We start with an antibody Fv set against an HTH gntR-type domain-containing protein from Streptomycetaceae.

The target: MNIDRSVPVWPQVADELRRRLDAGRYAAGERFPGTVDIAAEFKVSQSTAQKAVVALRKEGLLYTVLGQGSFVAEK

The starting design: VH: QVQLVQSGAEVKKPGASVKVSCKASGYTFIFFAIHWVRQAPGQGLEWMGYIAILKAITKYNEKFRGKATMTSDTSASTAYMELSSLRSDDTAVYYCARRDGTDYSFRYWGQGTTVTVSS VL: DIVMTQSPSTLSASVGDRVTITCKASQDIEKVLAWYQQKPGKAPKLLISDASKLQSGVPSRFSGSGSGTEFTLTISSLQPDDFATYFCQQIYKVPRTFGQGTKLEIK

Backbone model:
Amino acid sequence: MNIDRSVPVWPQVADELRRRLDAGRYAAGERFPGTVDIAAEFKVSQSTAQKAVVALRKEGLLYTVLGQGSFVAEK
Amino acid sequence: QVQLVQSGAEVKKPGASVKVSCKASGYTFIFFAIHWVRQAPGQGLEWMGYIAILKAITKYNEKFRGKATMTSDTSASTAYMELSSLRSDDTAVYYCARRDGTDYSFRYWGQGTTVTVSS
Amino acid sequence: DIVMTQSPSTLSASVGDRVTITCKASQDIEKVLAWYQQKPGKAPKLLISDASKLQSGVPSRFSGSGSGTEFTLTISSLQPDDFATYFCQQIYKVPRTFGQGTKLEIK
């Protein structure tokens, strides 16, 4: 995955994570990687990773379990 | 360190059932699904499905729907797979597996449970 | 279901050889492919994820490449420890499917 840093970065991170979710890479109902892990993998700030995760949550692809993190929604 | 330890070998007669266990340690059990993979003697690997622990969500490979039932006991950090109405062609090694922390490839595997179905 | 076809089914080679194992997917799976090594009586061991990402603790003589429908696993200099069966797996789509395996025999 290649990030074009001449344009906003968080939508590109969200697009890649969405591709992974749509491909069934993660089991429905299991925990999604945290923002620290996402930031490390994509070499972006934690703020950027969080924006991507928030976008995916708004799309209904993830849901939050308080104190436990983000989990993969059922399709 | 993540570890998956499976129950021991089973010898069963046709028509019986068997319940294989997979005890997990070294991670938060509800964060990851447990997948089950079959390997018949001298054959390749077949994905059977998974159970995602938190809400007990199961997904079965259609080939094994009705044959396999996947459950879990969160208090024991243990996943189970029950095979019903056993036939000789259910003879196989059954593995539990968990994905890597950052991708979905199966990084962690149980040692396997041999189930032999013979008359 | 996505069919994963490996070639060859059996490969005989000598220590020091460069060997290549091929995995073909019946449809485009992008790079969503893993390679596993399995020795007799043991569980599979993950070698490579995402077609080319070498796993921690796996010797650098192992490499993977490809995207779309054709993928390769390469061992640059075969060692005695590499005697095993190798499987590819796609996780692009449910059900997750494995190739039939390639048995690597050391002469």

Binder residues are labelled HC or LC, for heavy or light chain, and numbered sequentially along each; unlabelled residues are the target's. Every structure and binding outcome here is computed, not measured.

The Fv sits across the target loop running from G24 to R31. HC F31, HC Y50 and LC R96 hydrogen-bond to its backbone, while HC L54 and HC K55 rest on strand residues F71 and Y63. Salt bridges join HC R99 to target E30, and LC E30 to R19. Each trial edits the best design so far, the parent sequence.

## Trial 1

We begin with HC A52G + LC V94L. The alanine lies against G29; the valine has no lasting contact. With these edits, the binder is expected to bind more tightly, and both carry forward. The glycine only grazes the loop, while the leucine meets G24 and makes a backbone hydrogen bond with A23, a plausible source of the gain.

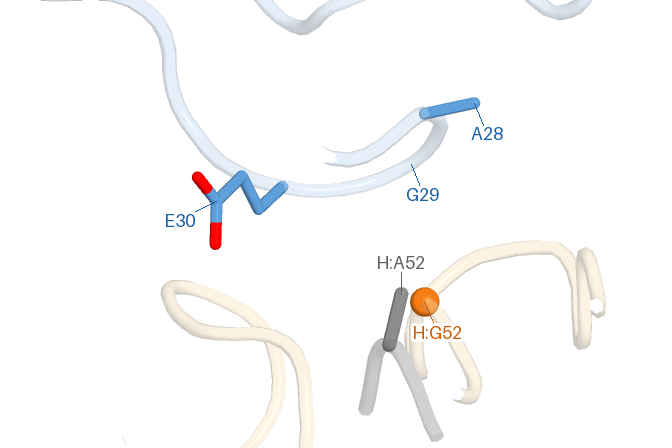
HC A52G near A28, G29 and E30, with the old side chain gray, the new orange and target residues blue. Each close-up shows one of several predicted models, with close polar atoms joined by dashes; only those that persist from model to model count as bonds in the text.

## Trial 2

Next comes HC I30T + HC F31L. The isoleucine brushes the target; the phenylalanine lies against R31, Q68 and F71. Once these edits are made, the predicted interaction is undermined, so the parent sequence stays. Leucine keeps the backbone bond to R31 but loses Q68, suggesting that a ring fills this patch better.

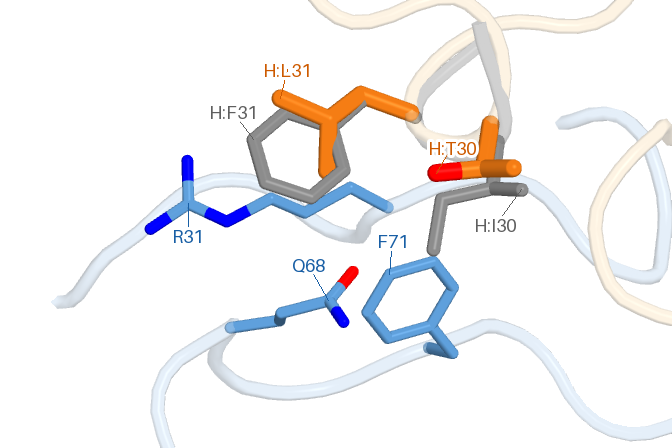
HC I30T + HC F31L beside R31, Q68 and F71.

## Trial 3

Consider HC G52K + LC I91F + LC K93S. The glycine skims A28 and G29, the isoleucine skims R25, and the lysine contacts A23. This variant is predicted to engage the target far less strongly than the parent sequence, and is dropped. No reliable structure emerges, though a lysine at HC 52 may crowd the loop.

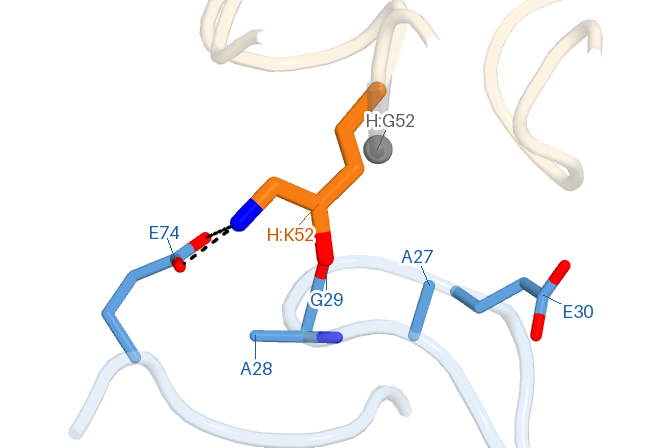
The HC G52K site, with A27 through E30 and E74.

## Trial 4

In LC E30F + LC K93T + LC L94F, we replace a glutamate bridging to R19 and R25, and residues holding A23 and G24. In the model, these edits render the binder far less sticky, and none is kept. The salt bridges vanish, as does the backbone bond from LC 94 to A23; either loss could matter.

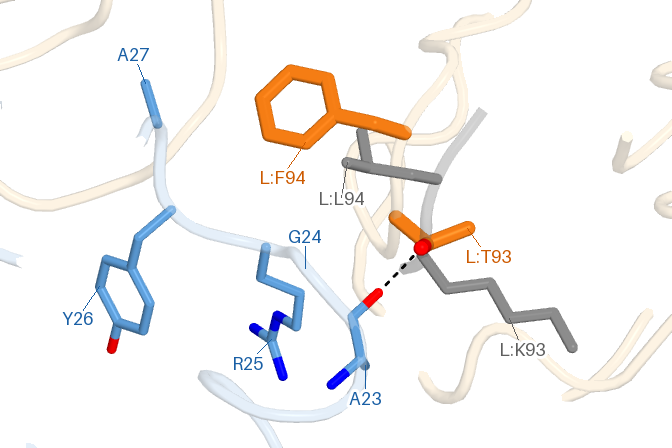
LC K93T + LC L94F along A23 through A27.

## Trial 5

Now take HC A33V + HC G52A. The original alanine's backbone bonds to target E30, and the glycine grazes the loop. By the model's reckoning, this variant is about as good a binder as the parent sequence, which stays. HC F31 loses its backbone bond to R31 while HC Y104 gains a bond there, so the changes may offset each other.

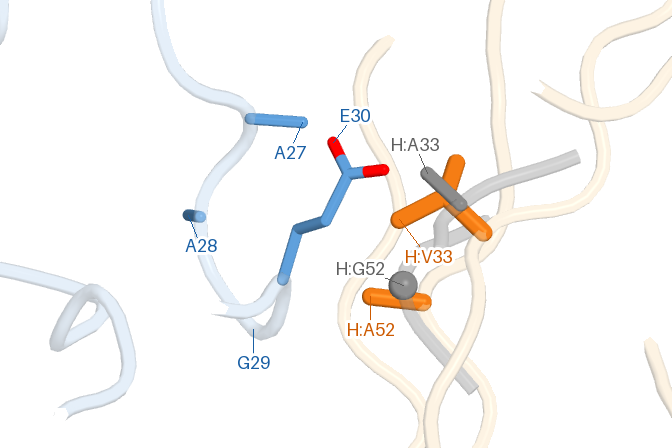
HC A33V + HC G52A beside A27 through E30.

## Trial 6

The edits are HC F32Y + LC V32A + LC L94A. The first two positions hardly reach the target; the leucine holds A23 and G24. With these, the binder is expected to bind less tightly, and we keep the parent sequence. LC A94 makes no lasting contact, probably because alanine is too short.

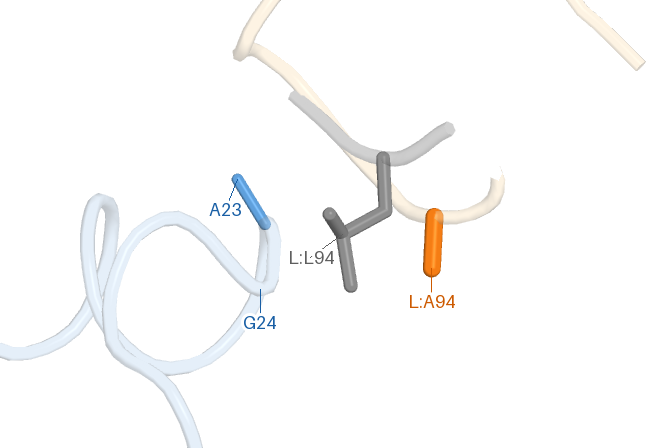
LC L94A beside A23 and G24.

## Trial 7

Next is HC F31Y + HC L54W + HC R99E. The phenylalanine and leucine flank F71, and the arginine pairs with target E30. Once these edits are made, the modelled interaction weakens, so they are discarded. Tyrosine adds a hydrogen bond to Q68 and tryptophan reaches V65, but the new glutamate faces target E30, and repulsion likely outweighs those additions.

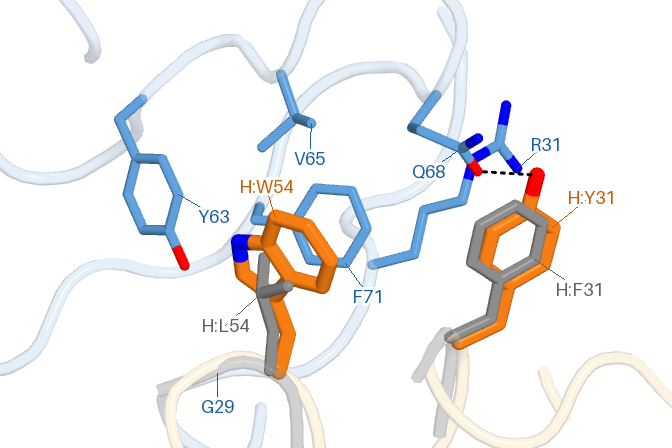
HC F31Y + HC L54W among R31, Y63, V65, Q68 and F71.

## Trial 8

Here we have HC Y50L + LC V32W + LC I91Y. The old tyrosine rests on A27 and bonds to the A28 backbone; the other two brush R25. This variant is computed to engage the target far less strongly than the parent sequence, which stands. Tryptophan settles against R25, but leucine has no hydroxyl for A28, and LC Y92 loses its hold on R25. Both losses may contribute.

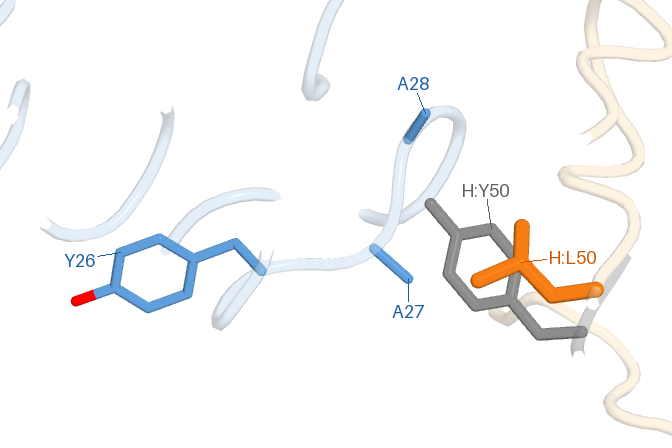
HC Y50L beside Y26, A27 and A28.

## Trial 9

Now consider HC R99H + LC I91Y. The arginine forms a salt bridge with target E30 and bonds to the R31 backbone; the isoleucine grazes R25. The edits are predicted to render the binder stickier, and both carry forward. Histidine hydrogen-bonds to target E30, so a salt bridge seems unnecessary there. The tyrosine hardly touches R25, but LC V32 now rests on it and LC Y92 on R19, so improved packing nearby may help.

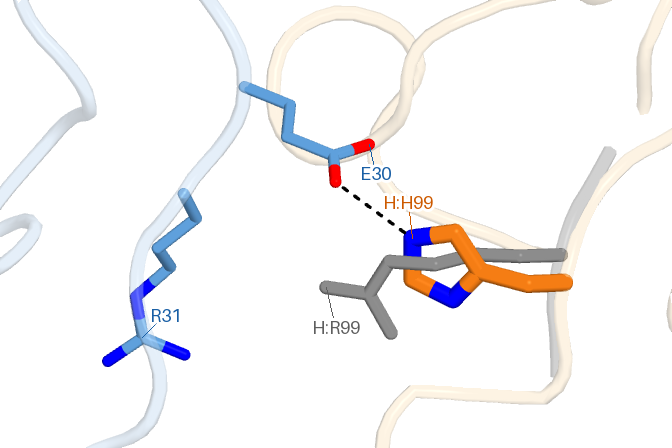
HC R99H beside target E30 and R31.

## Trial 10

In HC I30A + HC Y104E, we replace an isoleucine skimming G29, Q68 and F71, and a tyrosine lying against Y26 and P33. By the model's reckoning, this is a far weaker binder than the parent sequence, and it is dropped. Glutamate gains a salt bridge to R25 but loses P33; perhaps charge cannot replace the ring's packing.

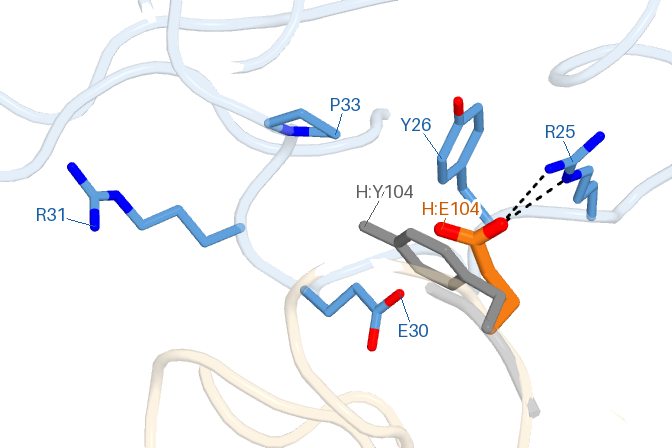
HC Y104E among R25, Y26, E30, R31 and P33.

## Trial 11

Next come HC L54H + HC G101K + HC R107F. The leucine lies on Y63 and F71; the others make no lasting contact. With these edits, the binder is expected to bind more tightly, and all carry forward. Histidine keeps that packing, reaches V65 and hydrogen-bonds to Y63, while its backbone and that of HC I53 bond to G29. The other new residues stay off the target, making histidine the likeliest contributor, though it is not tested alone.

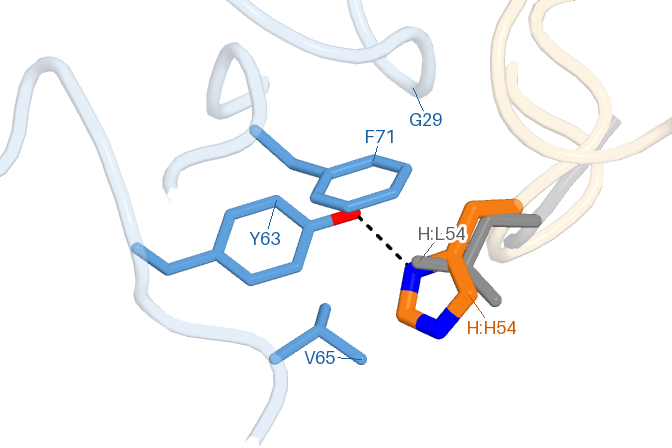
HC L54H among G29, Y63, V65 and F71.

## Trial 12

Take HC I57Y + LC V32W. The isoleucine contacts A28 and E74, and the valine contacts R25. Once these edits are made, the predicted interaction is roughly preserved, and the parent sequence stays. The rings also reach G29 and R20, respectively, while LC Y92 loses its packing against R19. Bulk seems tolerated here without clear benefit.

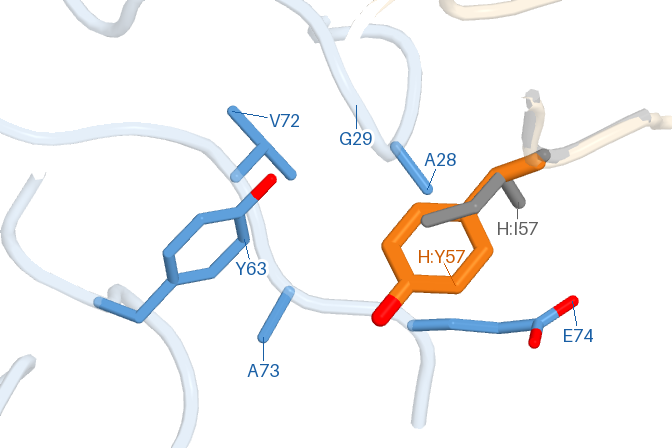
HC I57Y near A28, G29, Y63 and E74.

## Trial 13

The edits are HC T102D + LC L94F. The threonine rests on D37; the leucine holds A23 and G24. This variant is modelled as engaging the target less strongly than the parent sequence, and is set aside. Aspartate puts like charge beside D37, and phenylalanine again reaches Y26 and A27 without the backbone bond to A23. Either could be responsible.

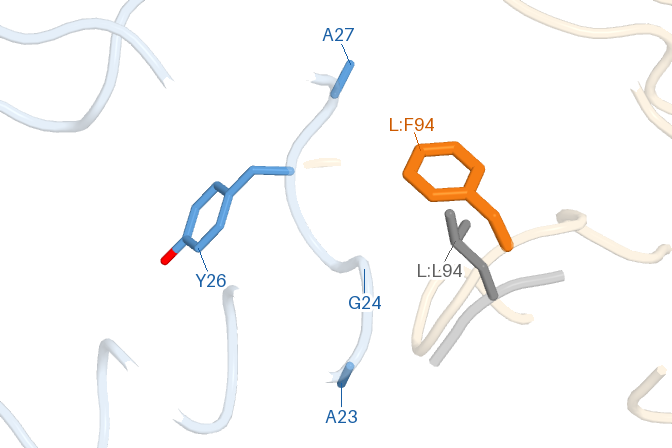
LC L94F beside A23, G24, Y26 and A27.

## Trial 14

Consider HC A33G + HC G52Y + LC Y92K. The alanine bonds to target E30, the glycine skims the loop, and the tyrosine bonds to R19. In the prediction, these edits render the binder far less sticky, and none is kept. The model cannot place the complex reliably, so crowding at HC 52 is again only a guess.

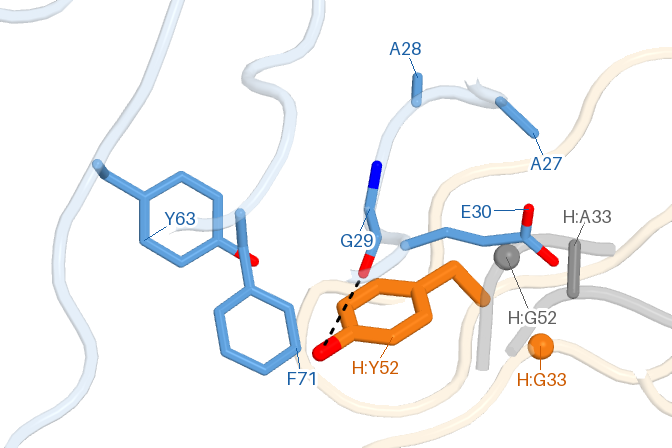
The HC A33G + HC G52Y sites, with A27 through E30, Y63 and F71.

## Trial 15

Now take HC A33N + LC V32E. The alanine sits against target E30, and the valine against R25. By the model's reckoning, this is a far weaker binder than the parent sequence, which stays. Asparagine bonds to the loop backbone and glutamate bridges to R19 and R25, yet HC I53 and HC H54 lose their bonds to G29. The new contacts may come at the cost of that close fit.

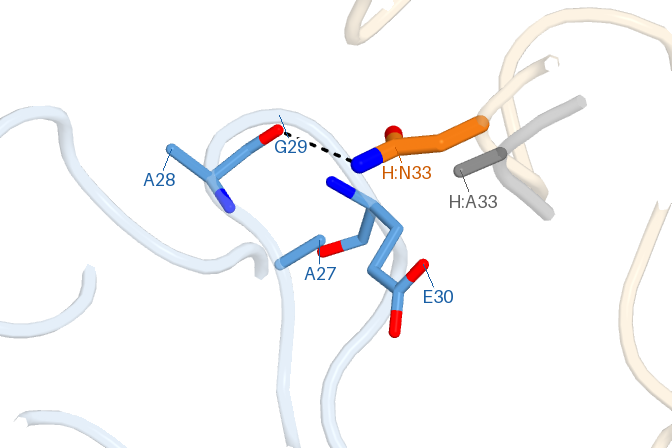
HC A33N beside A27 through E30.

## The design overall

The best design comes from trial 11 and is predicted to bind far better than the start, with a confidently modelled interface. It carries HC A52G + HC L54H + HC R99H + HC G101K + HC R107F + LC I91Y + LC V94L.

Its sequence: VH: QVQLVQSGAEVKKPGASVKVSCKASGYTFIFFAIHWVRQAPGQGLEWMGYIGIHKAITKYNEKFRGKATMTSDTSASTAYMELSSLRSDDTAVYYCARHDKTDYSFFYWGQGTTVTVSS VL: DIVMTQSPSTLSASVGDRVTITCKASQDIEKVLAWYQQKPGKAPKLLISDASKLQSGVPSRFSGSGSGTEFTLTISSLQPDDFATYFCQQYYKLPRTFGQGTKLEIK

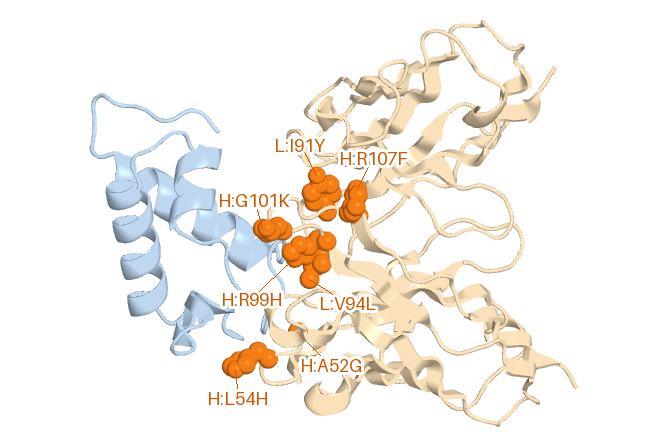
The whole final complex, with the target pale blue, the binder pale orange and side chains that differ from the start as orange spheres.

So what does this target want? Because the edits come in groups, each preference is an inference. The predictions favor a binder that follows the backbone from A23 to R31 with hydrogen bonds: leucine at LC 94, tyrosine at HC 50, an aromatic ring at HC 31, and small residues at HC 33 and HC 52. They also favor histidine at HC 54 against Y63, V65 and F71, a hydrogen-bonding histidine at HC 99 facing target E30, tyrosine at HC 104 on Y26, and glutamate at LC 30 facing R19.

They disfavor bulk at HC 52, acids facing target E30 or D37, and alanine or phenylalanine at LC 94. They also argue against adding salt bridges at the expense of existing packing and backbone bonds.